Binder changes against a Planomonospora anti-sigma factor antagonist

The target was an anti-sigma factor antagonist from Planomonospora, or possibly one domain of it.

Target sequence: MTPAPGRTPAFTASAGLHDDAVIVRAIGELDLAAAPILREQVERIWALPEVAVLIMDLSELTFCDSTGLSVLVAALRRSRERGTRFLLAGVGGRLARILALTGLDEAFTRYPDVTTALQAAAGRSAQRDGDRASGPDAAPAGAP

Starting minibinder: MTDEERQRRRLAEIISRAEAMRAAGRASAREKRRVMREFLRAVERFSPEQEAEFERLIYLLFGQ

Structure prediction before any mutation:
């Protein structure tokens, strides 16, 4: 049996477990060809019992088009149905711009990196209080 | 009419509006984002069909 010729995949998605969080690391170009790869990886997560948090690590994503955005939104919507928190980590400058342009940045909870996302998932400090819903504006306006 | 058929008709209406916005070429960024939100509010489940519709919507509003 001869090994298959070397063909570097344009996109890979791997998953790892950390406590009750699942981290999916997406590497490369998330486009029409890659969409089934990520979609299938995320579907495996929905088969797992009791996943409290899904962290999508996008720090090594080099391209994302409308197909890629659609897969991310579908994952977000499915996680909401299941009561799973869906967090993005490592959103680069180009993807951040695309999210802002489309208005999708308001839909996703984002962190600078996986470590920060894991801290938020662990619920330490006031940050777990609604995923930024009660930020610095919690300072009272004064007397009630 | 089924829930799926009602959703499909509503999403088609939103896509048609995005097509008109693209043809006119005058929609503001805020208007485009509003249409995005309307689509996401109208879709209940993201089947492959709805994902394809969403990709098309993004292209119509923000594509070259």
């Amino acid at each position: 049996m001869t090994p298959a010729p070397g063909r570097t995949p344009a996109f890979t998605a791997s998953a790892g477990l950390h406590d009750d969080a699942v981290i999916v690391r997406a590497i490369g170009e998330l486009d029409l060809a890659a969409a089934p790869i990520l979609r299938e990886q995320v579907e495996r997560i929905w088969a797992l019992p009791e996943v409290a948090v899904l962290i999508m690590d996008l720090s090594e994503l080099t391209f994302c088009d409308s197909t890629g955005l659609s897969v991310l939104v579908a994952a977000l919507r499915r996680s909401r149905e299941r009561g799973t928190r869906f967090l993005l980590a490592g959103v680069g400058g180009r993807l951040a711009r695309i999210l802002a342009l489309t208005g999708l940045d308001e839909a996703f909870t984002r962190y600078p990196d996986v470590t920060t996302a894991l801290q938020a998932a662990a619920g330490r400090s006031a940050q777990r209080d609604g995923d930024r819903a009660s930020g610095p504006d919690a300072a009272p306006a004064g007397a009630p | 009419m089924t829930d799926e058929e009602r959703q499909r008709r509503r999403l088609a209406e939103i896509i048609s509006r995005a097509e008109a916005m693209r043809a006119a070429g005058r929609a503001s960024a805020r208007e485009k984002r509003r249409v995005m939100r309307e689509f996401l509010r109208a879709v209940e489940r993201f089947s492959p069909e709805q994902e394809a519709e969403f990709e098309r919507l993004i292209y119509l509003l923000f594509g070259q």

All structures and binding outcomes here were predicted by computation, not measured.

1. Two changes were made to the binder, E51Q and F54Y, and the predicted outcome was a steep decline. In the binder's third helix, E51 had formed a salt bridge with target R39, while F54 lay against target S70, V73 and L104. The mutant could not be docked reliably. Removing the charge or pushing a hydroxyl into a mostly greasy patch could each have been responsible.

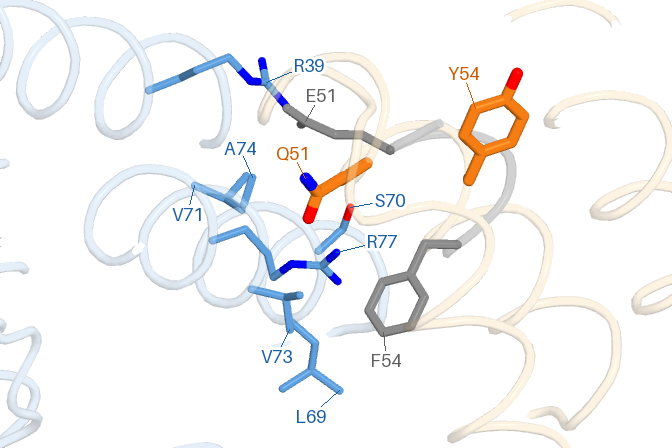
E51Q and F54Y overlaid on the earlier pose near target R39, S70 and V73, with old side chains gray, new ones orange and target residues blue. The close-ups each come from a single predicted structure, whose polar contacts are dashed; the description keeps to bonds found in a majority of the models.

2. With L40K and E55L introduced, the computed verdict was severe impairment. The backbone of L40, in the second helix, had hydrogen-bonded to target R77, and E55, in the third, to target T67. No dependable pose emerged. Lysine may have been repelled by the arginine, and leucine had no polar group to replace the glutamate's.

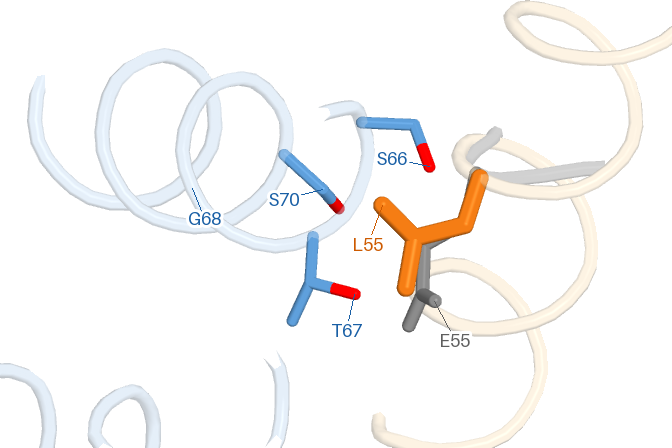
E55L overlaid on the earlier pose beside target S66, T67 and S70.

3. The M36S, L40Q, F54L mutant was predicted to reduce affinity greatly. Binder M36 and F54 had both covered target L104 from neighbouring helices. Shrinking them while making position 40 polar probably stripped away too much hydrophobic surface, though there was no trustworthy complex to check.

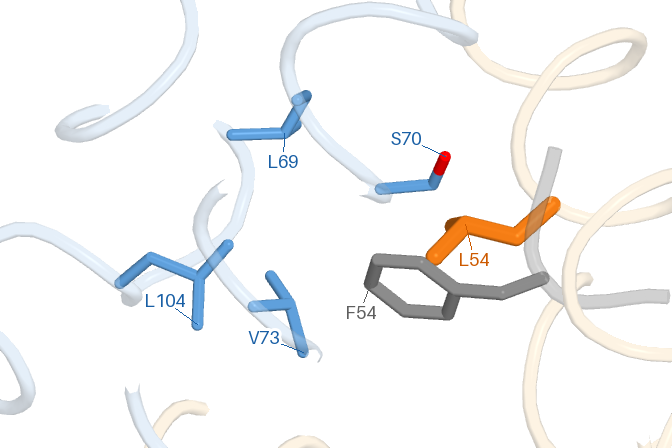
F54L with target L69, S70, V73 and L104.

4. The model suggested that L40N, R45K and F62R left affinity far lower than before. Binder R45, in the loop between the second and third helices, had only grazed target E81, but F62 had rested on target L101 and T102. The mutant's placement was uncertain. Putting a charge against that leucine was a plausible cost, as was losing the binder's own L40.

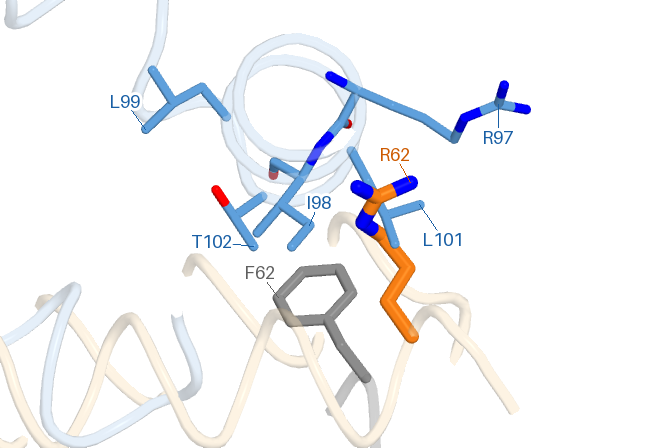
F62R overlaid on the earlier pose near target I98, L101 and T102.

5. Next came R33S, V43D and F62L, giving a much looser predicted binder than the running best, with no convincing pose. Binder R33, in the second helix, had shared target L101 and T102 with F62, so two smaller side chains may have left that patch exposed. V43D also put a charge where the loop's backbone had bonded to target R77.

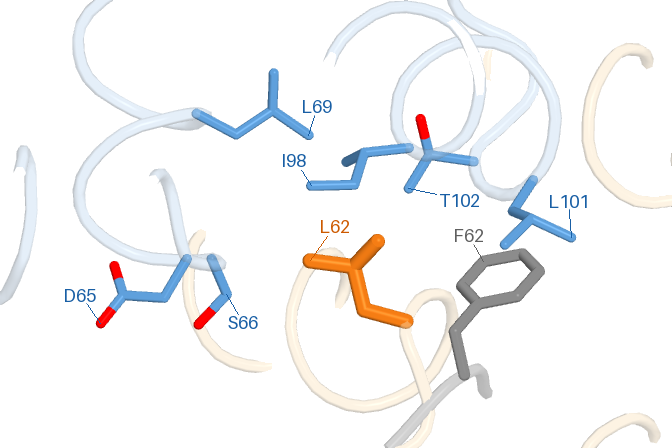
F62L among target L69, I98, L101 and T102.

6. The binder received M36I, V43I and I58Q, and the modelled outcome was a large decline. I58, in the third helix, had sat against target S66 and L69, and a polar amide was probably a poor partner for that leucine. The other two changes kept their hydrophobic character but altered shape. Without a reliable pose, the effects could not be separated.

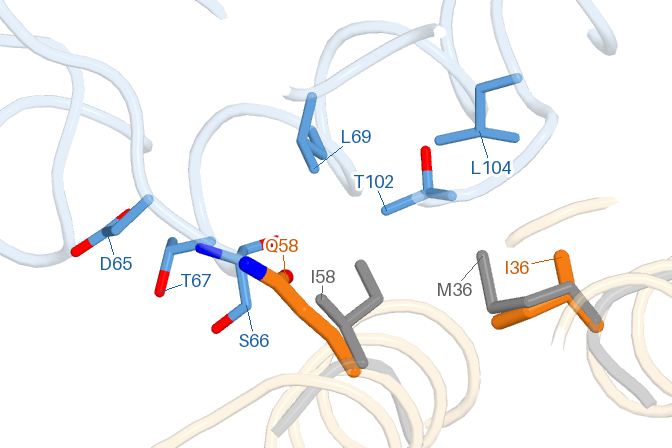
I58Q and M36I overlaid on the earlier pose near target S66, L69, T102 and L104.

7. When R33Q and E55H were introduced, the predicted verdict was improvement. Q33 kept the arginine's contacts with target L101, T102 and G103 and added hydrogen bonds to the target backbone at A100 and L101, a job that suits an amide. H55 bonded to target S66 instead of T67. Binder L40 and F54 gained target L104 and L69 respectively, while E51 lost target S70 and A74, and I58 lost target L69. The new hydrogen bonds may have outweighed those losses, and both changes entered the running best.

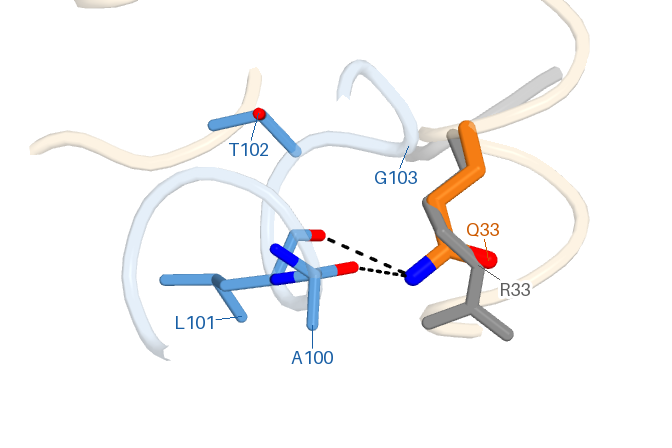
R33Q beside target A100, L101, T102 and G103.

8. The A24D, I58Q mutant was computed to be strongly affinity-reducing and had no clear docking position. A24, in the binder's first helix, had made no lasting target contact, whereas I58 had touched target S66. Suspicion again fell on glutamine at 58, although aspartate could have destabilized the first helix.

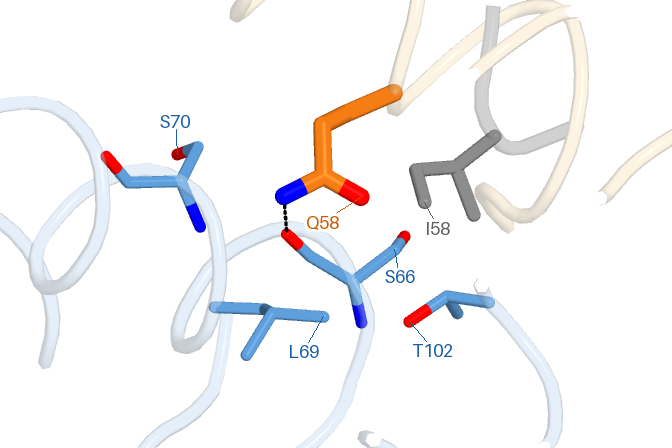
I58Q near target S66, L69 and T102.

9. According to the model, A20R, V43A and H55V left affinity higher than before. Binder position 20 stayed off the interface, and A43 kept the backbone hydrogen bond to target R77. V55 still leaned on target S66 but gave up the histidine's hydrogen bond, which was apparently dispensable. The contacts did not explain the gain. All three changes were carried forward.

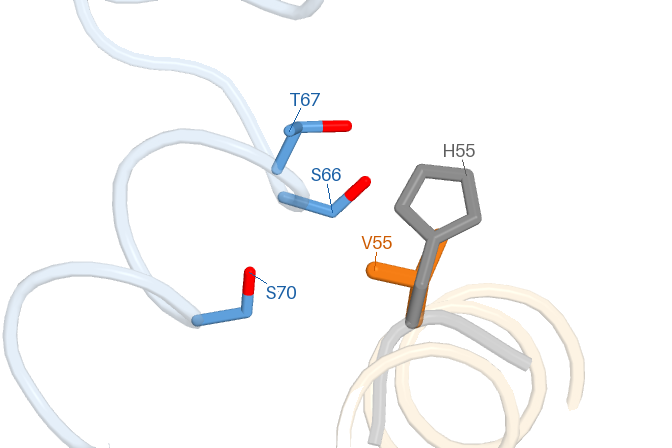
H55V beside target S66, T67 and S70.

10. Q33D, L40M and E44K were evaluated together and gave a far looser predicted binder than the running best, with no credible pose. Aspartate is shorter than glutamine and cannot normally donate hydrogen bonds, so it may have lost the target backbone at A100 and L101. Binder L40 and E44 had both bonded to target R77 through their backbones, and E44K reversed a charge beside that arginine.

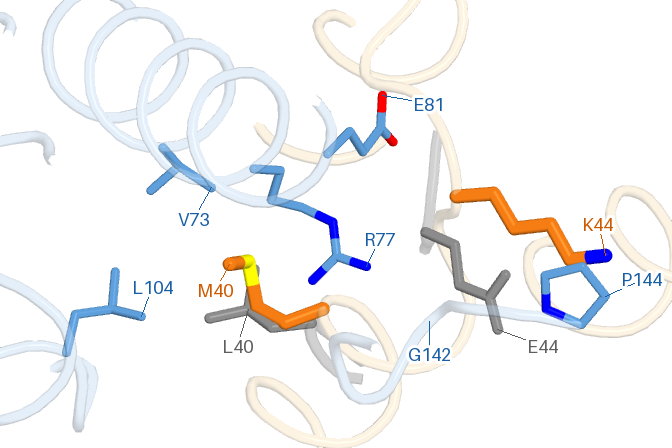
L40M and E44K near target V73, R77, E81 and L104.

11. The changes R45Y, F46I and V55E brought a sharp decline in predicted binding. Binder R45 had been peripheral, but its loop neighbour F46 had spread across target S70, V73, A74 and R77, which isoleucine probably could not cover. V55E restored the starting glutamate next to target S66. The mutant's position was too uncertain to apportion the loss.

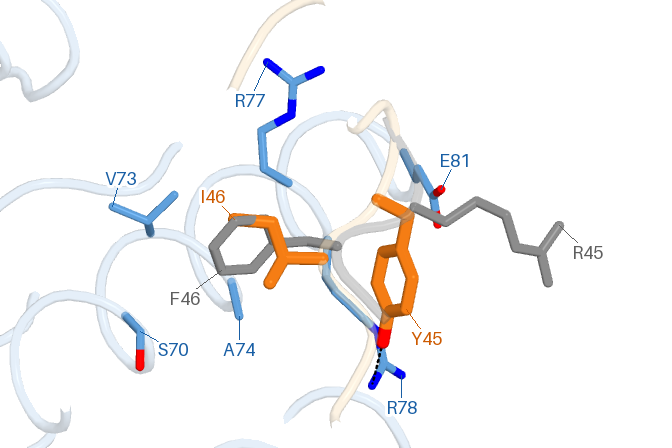
F46I and R45Y near target V73, A74, R77 and E81.

12. With R45K and E51M, the modelled verdict was heavy impairment. Binder M51 settled against target S70 and V73 but had no salt bridge to target R39. K45 lost the arginine's faint contacts, and binder F46 came off target R77. The added packing seemed a poor trade for the charge pair.

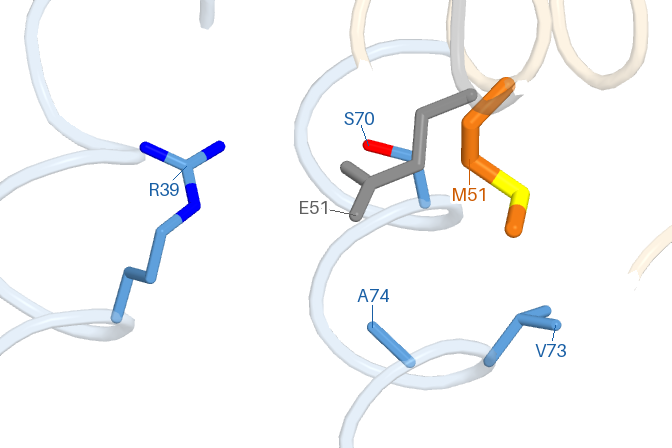
E51M with target R39, S70, V73 and A74.

13. The E44R, E51S, F54S mutant was predicted to cut affinity drastically, and no pose could be trusted. It placed a positive charge near target R77, removed the partner of target R39, and deleted the ring that had covered target L69, S70, V73 and L104. Any of these could have been costly.

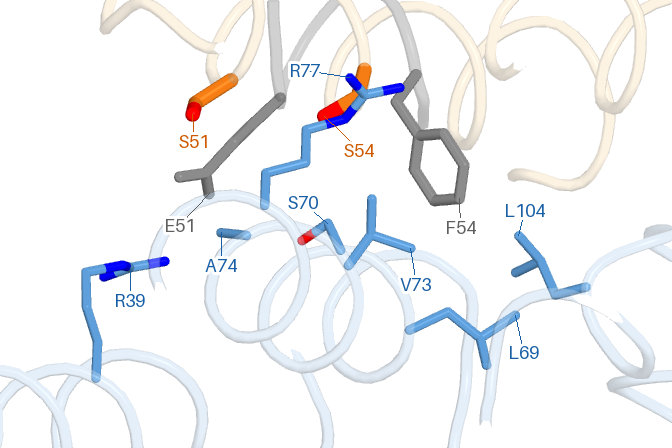
F54S and E51S near target R39, L69, V73 and L104.

14. The model put affinity after L40I and E51K much lower than before. Binder I40 kept the backbone bond to target R77 and touched target L104, and Q33 picked up target T102. K51, however, lost the salt bridge and merely brushed target A74. A positive charge where target R39 had found an acid was the likelier problem.

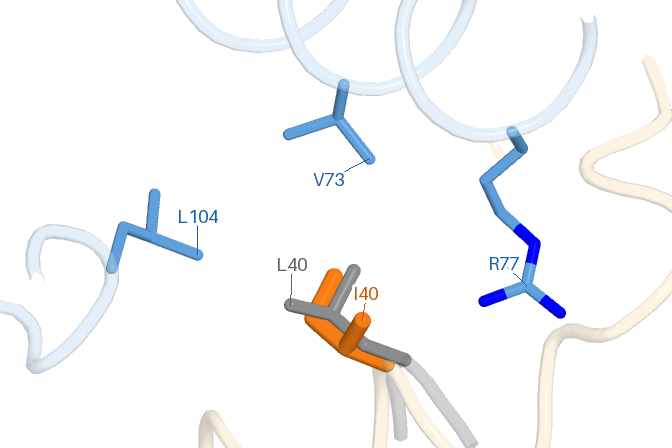
L40I beside target V73, R77 and L104.

15. Evaluating A43P and V55I gave a looser predicted binder than the running best. P43 lost the bond to target R77, I55 moved from target S66 to L69, S70 and V73, and the binder shifted. Q33 traded its bonds to the target backbone for contacts with target D105 and E106, while binder K32 bonded to the backbone of target L101. Proline's rigidity or isoleucine's extra bulk may have forced the move.

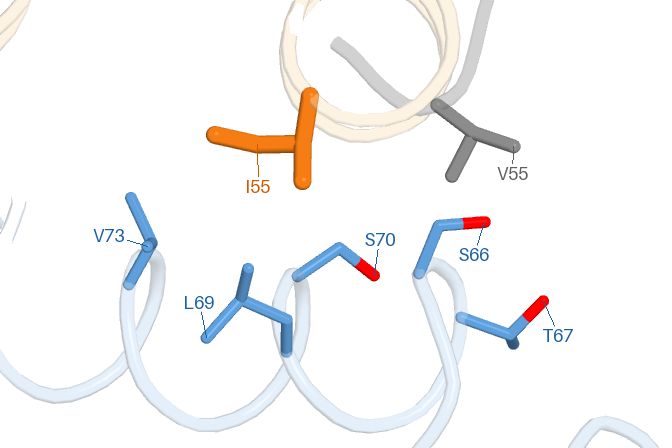
V55I with target S66, L69, S70 and V73.

16. S16G and I58M were made, and the predicted outcome was an improvement. Position 16, in the binder's first helix, made no lasting target contact before or after. I58 had touched only target S66, whereas M58 also reached target L69 and T102, and binder Q33 gained target T102 too. The longer, flexible hydrophobic chain plausibly filled that space better, though it was not tested alone. Both changes joined the running best.

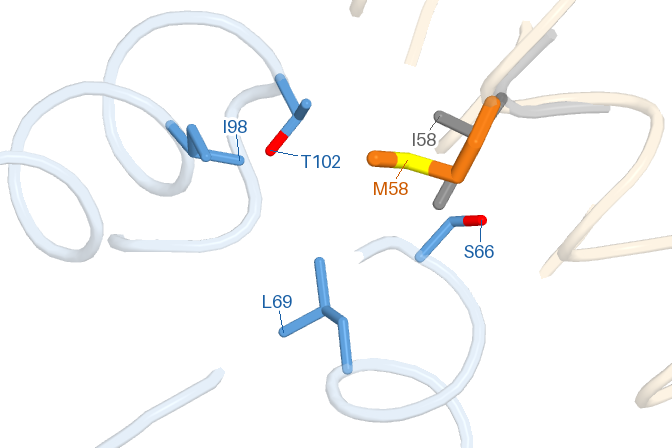
I58M among target S66, L69, I98 and T102.

17. On introducing R45K and Q64L, the computed verdict was essentially no change. Binder K45 only skimmed target R77. At the binder's C-terminus, L64 swapped a glancing contact with target R94 for equally light ones with target L101 and T102. Neither change was kept. The tolerance of R45K here pointed to E51M as the cause of the loss in mutant 12.

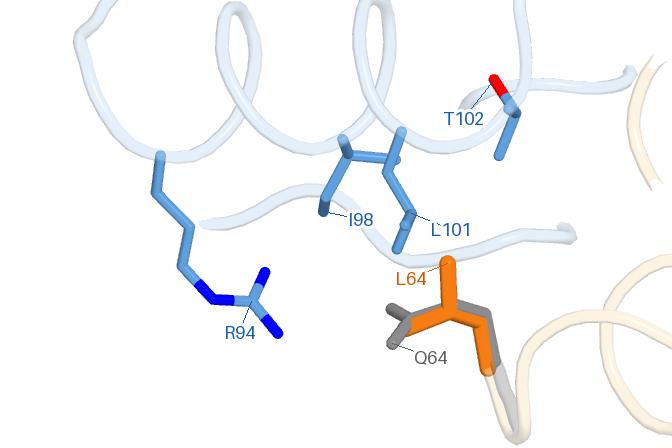
Q64L near target R94, I98, L101 and T102.

18. The E44T, E51M, M58Q mutant was predicted to be markedly affinity-reducing. Binder T44 lost the backbone bond to target R77, M51 exchanged the salt bridge for contact with target S70 and V71, and Q58 no longer reached target L69. Binder F54 also slipped off target V73 and L104. M36 gained target T102, apparently too little to offset the weakened polar anchors and hydrophobic centre.

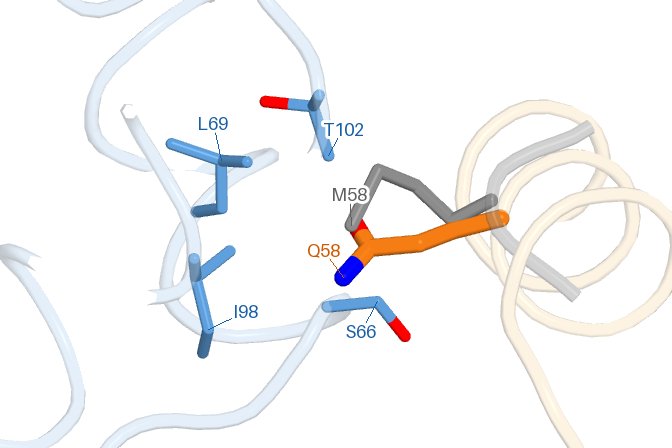
M58Q with target S66, L69, I98 and T102.

The best design overall was mutant 16, carrying S16G, A20R, R33Q, V43A, E55V and I58M. It had a confidently modelled interface and was predicted to bind far better than the start.

Final sequence: MTDEERQRRRLAEIIGRAERMRAAGRASAREKQRVMREFLRAAERFSPEQEAEFVRLMYLLFGQ

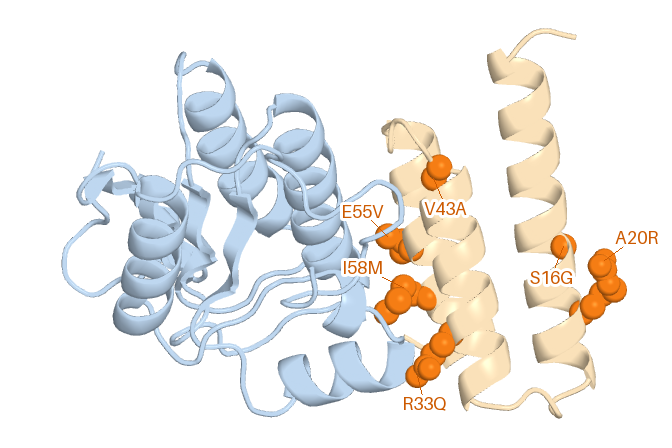
The final complex, with the target pale blue, the binder pale orange and side chains that differ from the start as orange spheres.

Every mutant combined changes, so the preferences at single positions are inferences. The predictions favored a hydrophobic centre: phenylalanines at binder positions 46, 54 and 62, covering target V73 and A74, L69 and L104, and L101 and T102 respectively. Methionine suited position 58, reaching target S66, L69 and T102, and a compact valine fitted at 55 against target S66.

Around that centre, they favored glutamate at binder position 51 for target R39 and glutamine at 33 for the target backbone at A100 and L101. Binder L40, A43 and E44 held target R77 through their backbones, so preserving that stretch's shape looked important, while lysine at 45 and leucine at 64 made little difference. The changes to avoid, on these predictions, were losing the acid at 51, shrinking the phenylalanines or making them polar, replacing L40, and placing glutamine at 58, proline at 43 or a positive charge at 44.